Engineer: The target is a bacterial coronafacic acid synthetase, or possibly one domain of it: MTMQSDKQSVIERIKKIVATQLDVDIPIDQIGNEDGFLSAIGVDSIGFIELRYQCEAEFDIKVKDEDFTPKNFLNCETLSAFILGKKETSKI

The starting binder is a nanobody, numbered sequentially along its chain: QVQLQESGGGLVQAGGSLRLSCAASGRTSIIMAMGWFRQAPGKEREFVAAVGTVFPETYYADSVKGRFTISRDNAKNTVFLQMNSLKPEDTAVYYCAGSRVYDGLGSESAYDYWGKGTQVTVSS

Predicted structure:
Amino acid sequence: MTMQSDKQSVIERIKKIVATQLDVDIPIDQIGNEDGFLSAIGVDSIGFIELRYQCEAEFDIKVKDEDFTPKNFLNCETLSAFILGKKETSKI
Amino acid sequence: QVQLQESGGGLVQAGGSLRLSCAASGRTSIIMAMGWFRQAPGKEREFVAAVGTVFPETYYADSVKGRFTISRDNAKNTVFLQMNSLKPEDTAVYYCAGSRVYDGLGSESAYDYWGKGTQVTVSS
């Protein structure tokens, strides 16, 4: 399993959460990796809270308040990088 | 579609404290940040403080740092401004504002929704 494979897997799982759990009207195949969750996809405040919760459950991580930031939760690319960083540090 | 209602203004002596409240109603899920602005007579409206409704970052104008604290009650879509060590120069109409974005929050142009304002008067 490569880092590139891990990132693509995480991105696809994020896209599934976004398309199916956040009450947005966008098909999963139209979600670009760098489409902003707020600006392009239309995730609202309830949707960001749900995204945080679903990511914790899906990836078995904690998203502390200090990590729940616009930068980390900007798009699939930034969120997947954050998730991968958390999973690598918890591997020990 | 979003309405903002301020309360808690009034008359207070210098050195005193007031707590302002702003309740949001309507389609509040589109509000990503809430803030306070103020306008003294003959002056332009100026930024005071802002807080995210989702992301917990807070922002303050330099003139109020250390004296004012912004906070929110997630359960009630309500934002508070605790104003301590009040000075006569804090006298103004204070406006609650709501934004659909979470950047540029020090600028009026970031805010789409505005309350009617509440008067704060600080006597010397």

Where do they meet?

Analyst: The target offers L38, S45, I46, F48, I49, D65, E66 and F73 on helices, and D44, F68, T69 and P70 on loops. The binder approaches with S29 and M32 in CDR1, V54, F55 and P56 in CDR2, and Y102 in CDR3. Every structure and effect here comes from a computer model's view of the interface, not from measurement.

Engineer: The first round replaces F with I at position 55 of the binder, where the ring rests against the target's F48, F68, T69, P70 and F73. What is the net effect on binding?

Analyst: A large predicted loss, so the starting design remains the current lead. The model finds no reliable binding arrangement. Isoleucine is hydrophobic too, but shorter and branched near the backbone, and probably cannot fill this pocket.

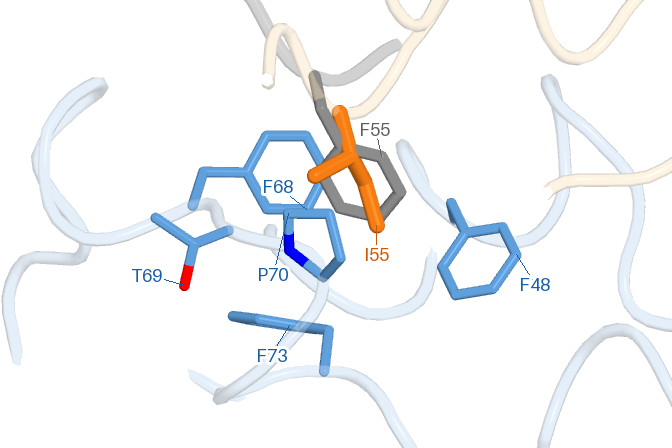
F to I at position 55 beside F48, F68, T69, P70 and F73, with the old side chain gray, the new one orange and target residues blue. The close-ups each come from a single predicted structure, whose polar contacts are dashed; some don't hold up in repeat predictions, and the text doesn't count them.

Engineer: How would you characterise V to A at position 54? The valine touches the target's S45 and F68.

Analyst: Strongly favourable in the prediction, and this becomes the current lead. Alanine keeps both contacts and adds I49, while the binder's M32 gains the target's D44 and its P56 gains F68. The smaller side chain seems to let the loops settle closer.

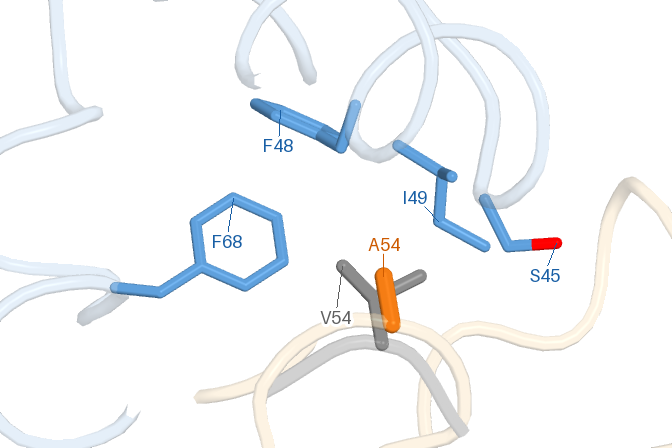
V to A at position 54, with the target's S45, F48, I49 and F68.

Engineer: The binder's T53 only grazes the target's S45 and I49. Is T to K at position 53 likely to gain or lose affinity?

Analyst: Likely neither. Predicted affinity holds, and the current lead keeps threonine. Lysine is just as remote from those residues, so its charge apparently finds no partner.

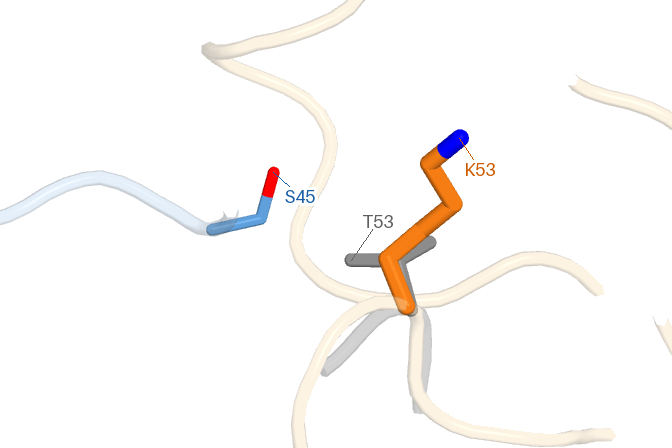
T to K at position 53, with the target's S45.

Engineer: Is F to H at position 55 a gain or a loss, in your view? The phenylalanine still sits among the target's F48, F68, T69, P70 and F73.

Analyst: Seemingly a heavy loss in modelled binding, and it is dropped. No convincing complex emerges. Histidine retains a flat ring, but a smaller, polar one, which probably suits a lining of phenylalanines poorly.

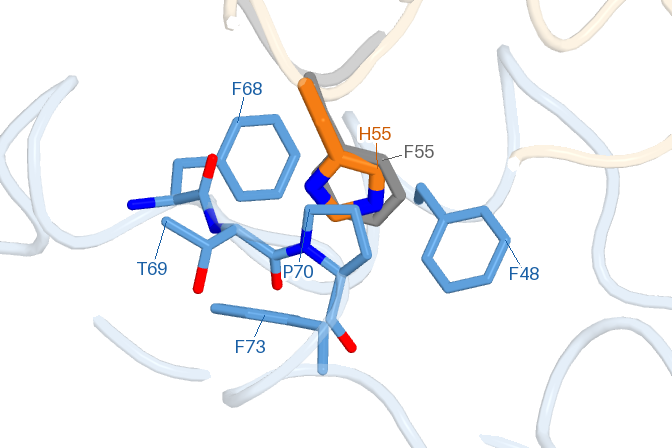
F to H at position 55, overlaid on the earlier design's pose, with the target's F48, F68, T69, P70 and F73.

Engineer: In that same pocket, which way would F to W at position 55 move binding, if at all?

Analyst: Sharply downward, by prediction, so phenylalanine stays. Tryptophan touches the target's F48, F68, T69 and P70 but misses F73, and the binder's P56 loses F68. The double ring may be too broad to seat fully.

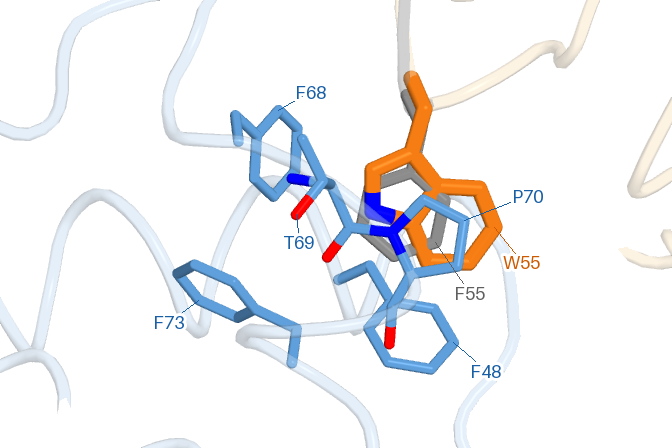
F to W at position 55, with the target's F48, F68, T69, P70 and F73.

Engineer: In CDR1, M32 lies against the target's L38, D44, S45 and F48. What is the net effect of M to Y at position 32?

Analyst: A large loss in computed binding, leaving the current lead unchanged. The variant cannot be placed with confidence. A rigid ring plausibly struggles in a space where methionine can bend to fit.

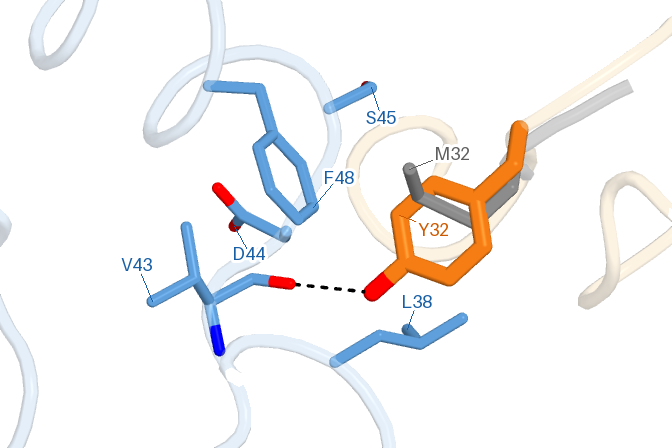
M to Y at position 32, with the target's L38, V43, D44, S45 and F48.

Engineer: Characterise A to G at position 54, where the methyl group meets the target's S45, I49 and F68.

Analyst: Very unfavourable for predicted binding, so alanine stays. Glycine hardly reaches those residues, and the binder's S29 loses its backbone hydrogen bonds with S45 and its contact with I46. Losing the methyl probably leaves a gap and loosens the loop, with effects that spread to CDR1.

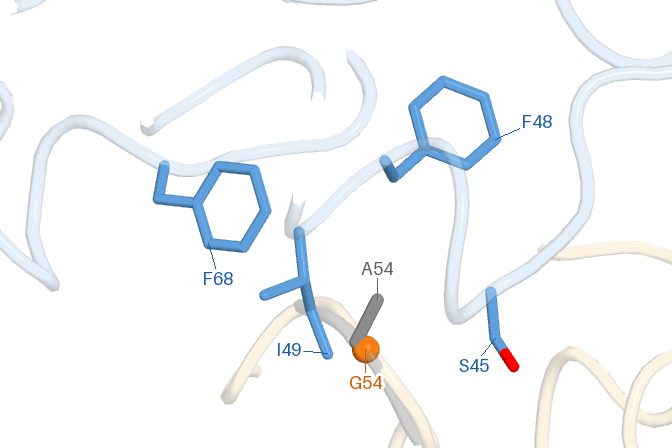
A to G at position 54, with the target's S45, F48, I49 and F68.

Engineer: Would F to Y at position 55 gain or lose affinity? It adds a hydroxyl to the ring nestled against the target's F48, F68, T69, P70 and F73.

Analyst: It is expected to lose a great deal, and is set aside. Tyrosine touches the same residues, though the binder's A54 loses F68. That hardly explains so large a drop, but burying a hydroxyl in a nonpolar pocket could be costly.

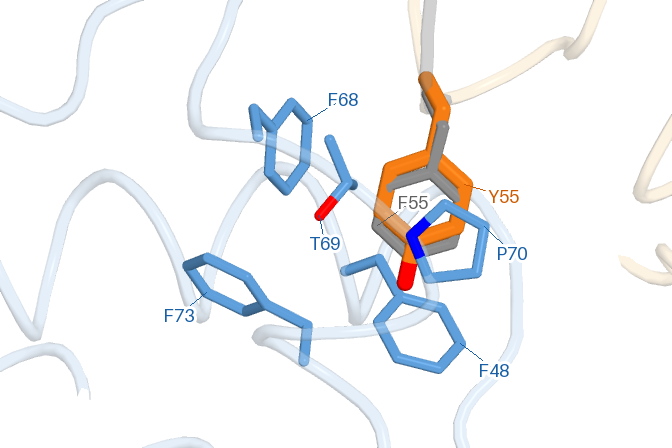
F to Y at position 55, with the target's F48, F68, T69, P70 and F73.

Engineer: In the current lead, Y102 of CDR3 contacts the target's L38 and P70. Is Y to D at position 102 a gain or a loss?

Analyst: A loss, as modelled, and it is not kept. Aspartate retains P70 but not L38, and the binder's A54 loses F68. A short, charged side chain is presumably a poor cover for this hydrophobic patch.

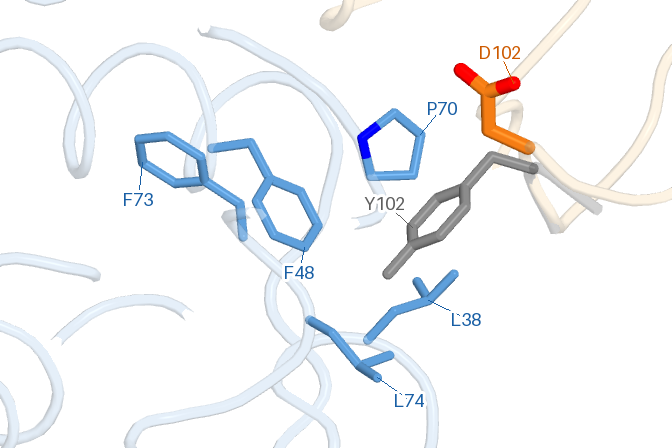
Y to D at position 102, with the target's L38, F48, P70, F73 and L74.

Engineer: The binder's I31 merely brushes the target's S45. In what direction would I to D at position 31 move binding?

Analyst: Far downward in the model, with no dependable pose, so isoleucine stays. Its faint contact does not account for that. The new charge might repel the target's nearby D44, or isoleucine might help shape CDR1.

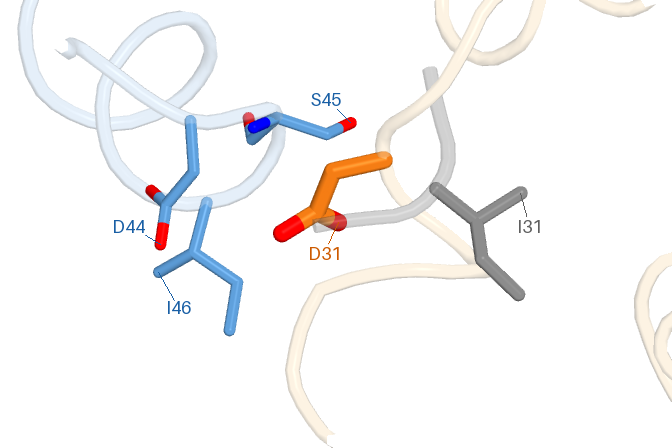
I to D at position 31, with the target's D44, S45 and I46.

Engineer: What is the net effect of A to T at position 54, in place of the methyl touching the target's S45, I49 and F68?

Analyst: A large predicted loss, and the current lead stands. No credible complex forms in the model. Threonine probably brings back the crowding of the similarly shaped valine while adding a hydroxyl to a tight, largely nonpolar spot.

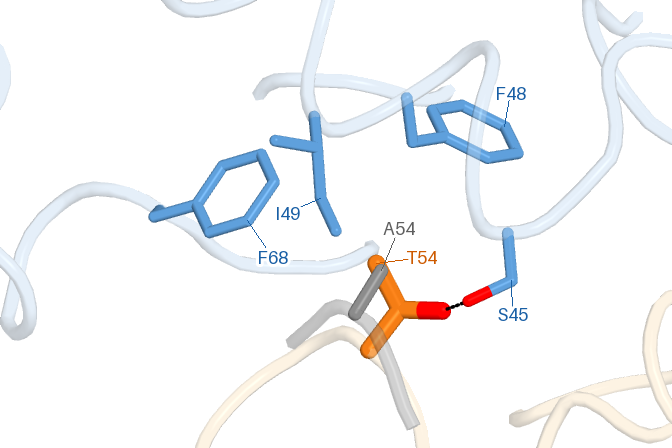
A to T at position 54, with the target's S45, F48, I49 and F68.

Engineer: How would you characterise F to M at position 55, again in the pocket formed by the target's F48, F68, T69, P70 and F73?

Analyst: Neutral. Predicted binding is about the same, and the current lead keeps phenylalanine. Methionine reaches all the same residues. A ring therefore seems dispensable, provided the side chain is nonpolar, long enough and able to follow the pocket's shape.

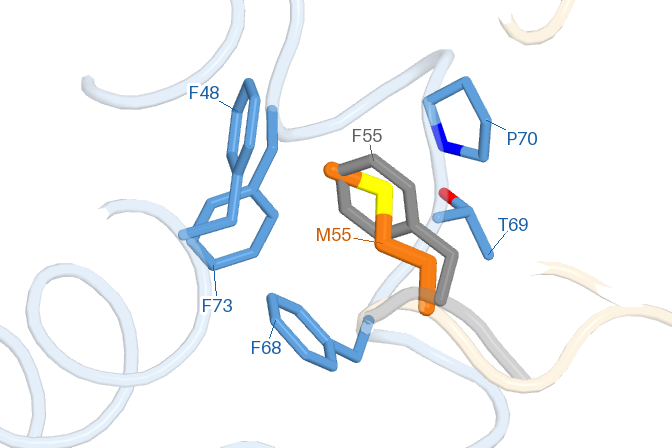
F to M at position 55, with the target's F48, F68, T69, P70 and F73.

Engineer: Is Y to L at position 102 likely to gain or lose affinity? The tyrosine rests on the target's L38 and P70.

Analyst: Likely to gain, the model says, and leucine joins A54 in the current lead. It touches the same residues, so the contacts alone do not explain the improvement. A compact, wholly nonpolar side chain may fit this patch more snugly.

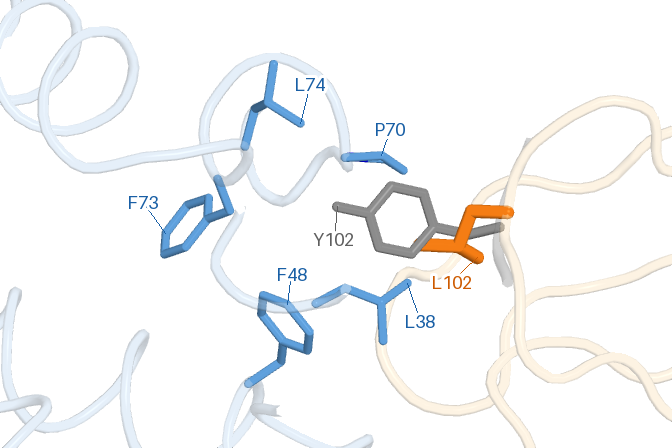
Y to L at position 102, with the target's L38, F48, P70, F73 and L74.

Engineer: Do you see a gain or a loss from M to F at position 32, where methionine meets the target's L38, D44, S45 and F48?

Analyst: A major loss in computed binding, so methionine stays. Phenylalanine preserves those contacts, but the binder's L102 comes away from L38. Since tyrosine also fares badly here, the likely trouble is the ring's bulk and rigidity, which may crowd its CDR3 neighbour.

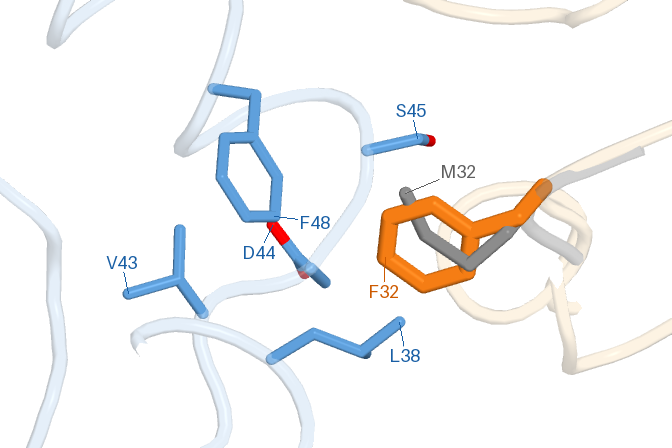
M to F at position 32, with the target's L38, V43, D44, S45 and F48.

Engineer: Which way does F to T at position 55 move binding? The ring it replaces spans the target's F48, F68, T69, P70 and F73.

Analyst: Steeply downward, as predicted, and it is discarded. The model cannot settle on a trustworthy pose. Threonine branches early like isoleucine and is smaller and more polar, so it probably leaves much of the pocket empty.

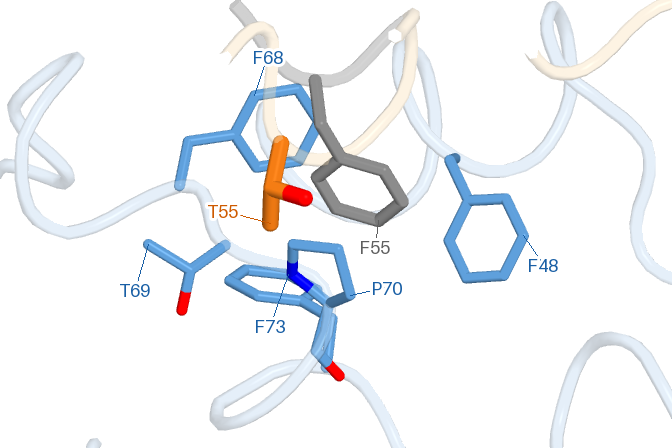
F to T at position 55, overlaid on the earlier design's pose, with the target's F48, F68, T69, P70 and F73.

Engineer: And the net effect of F to S at position 55, giving up that same ring?

Analyst: A large loss in expected binding, with no change to the current lead. Again there is no reliable pose. Serine is unbranched, but presumably too short and polar to engage the target's phenylalanines.

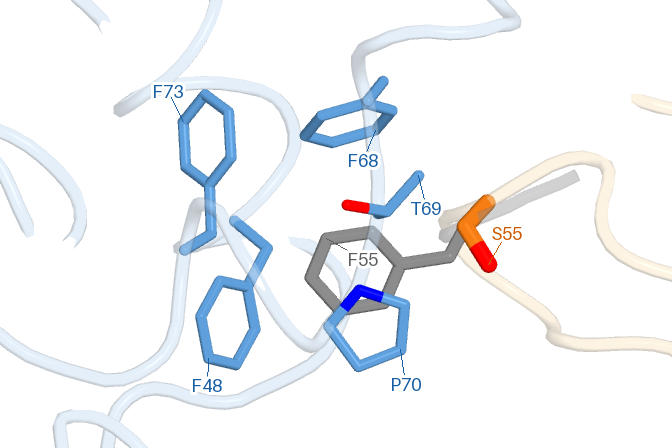
F to S at position 55, overlaid on the earlier design's pose, with the target's F48, F68, T69, P70 and F73.

Engineer: The binder's E57, in CDR2, has only a glancing contact with the target's P70. Characterise E to Q at position 57.

Analyst: Favourable. Predicted binding improves, and glutamine enters the current lead. It hydrogen bonds to the backbone of the target's D65 and F68 and lies against T69. Its amide can donate hydrogen bonds to backbone carbonyls, which charged glutamate cannot. Removing a negative charge near the target's D65 and E66 may help too.

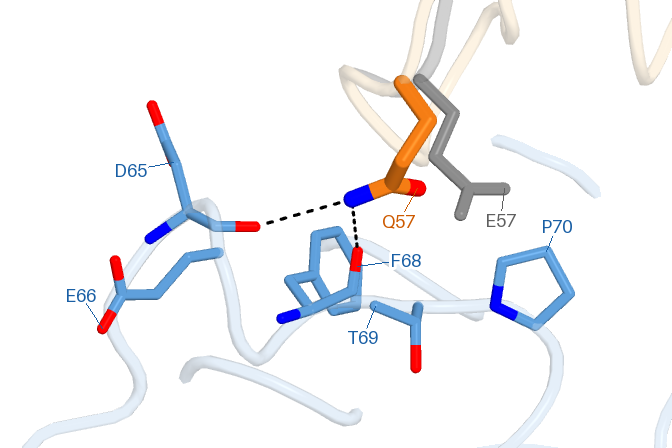
E to Q at position 57, with the target's D65, E66, F68, T69 and P70.

Engineer: The binder's S29 hydrogen bonds to the target's D44, makes backbone hydrogen bonds with S45 and touches I46. Would S to F at position 29 gain or lose affinity?

Analyst: It is predicted to lose heavily, so serine stays. The variant has no well-supported pose. Phenylalanine lacks the hydroxyl for D44, and its bulk probably keeps the backbones apart.

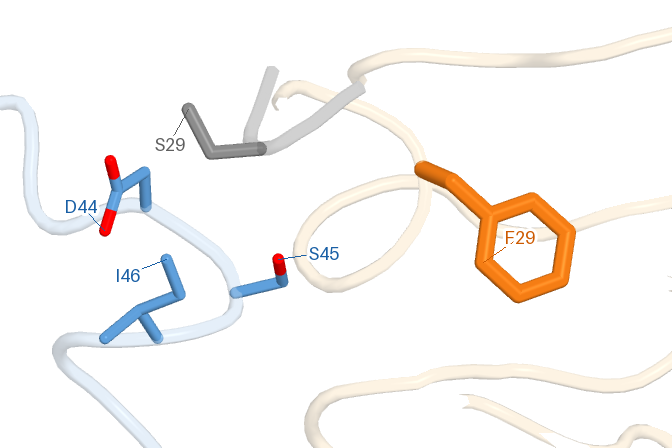
S to F at position 29, overlaid on the earlier design's pose, with the target's D44, S45 and I46.

Engineer: Which design comes out best overall?

Analyst: The one combining V to A at position 54, Y to L at position 102 and E to Q at position 57. Its interface is modelled with confidence, and its predicted binding is far better than the starting design's: QVQLQESGGGLVQAGGSLRLSCAASGRTSIIMAMGWFRQAPGKEREFVAAVGTAFPQTYYADSVKGRFTISRDNAKNTVFLQMNSLKPEDTAVYYCAGSRVLDGLGSESAYDYWGKGTQVTVSS

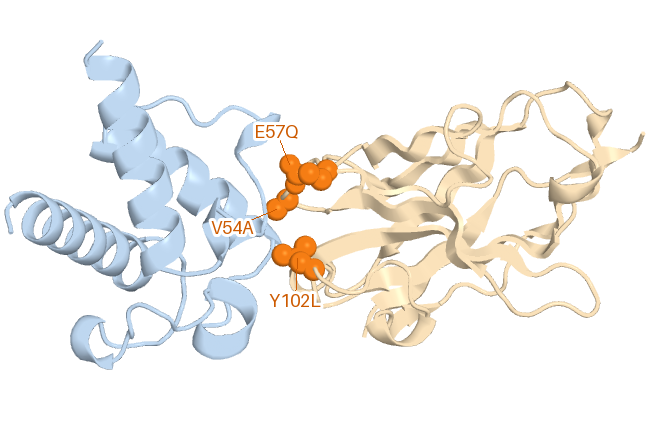
The whole final complex, with the target pale blue, the binder pale orange and side chains that differ from the start as orange spheres.

Engineer: What does this target want from a binder?

Analyst: The predictions favour closely fitted nonpolar side chains flanked by hydrogen bonds. Binder position 55 should fill the pocket of the target's F48, F68, T69, P70 and F73 with phenylalanine or methionine. Position 54 suits alanine, which ends up against the target's S45 and I49. Flexible methionine at 32 and leucine at 102 share the target's L38, while proline at 56 rests on its D65 and F68. On the flanks, serine at 29 pairs with the target's D44 and S45, and glutamine at 57 with the backbone of its D65 and F68.

They argue against polar, oversized or early-branching side chains at 55, glycine or branching at 54, aromatic rings at 29 and 32, and negative charge at 31, 57 and 102. Even touching the same target residues is not enough, since size, shape and polarity appear to decide how well each contact works.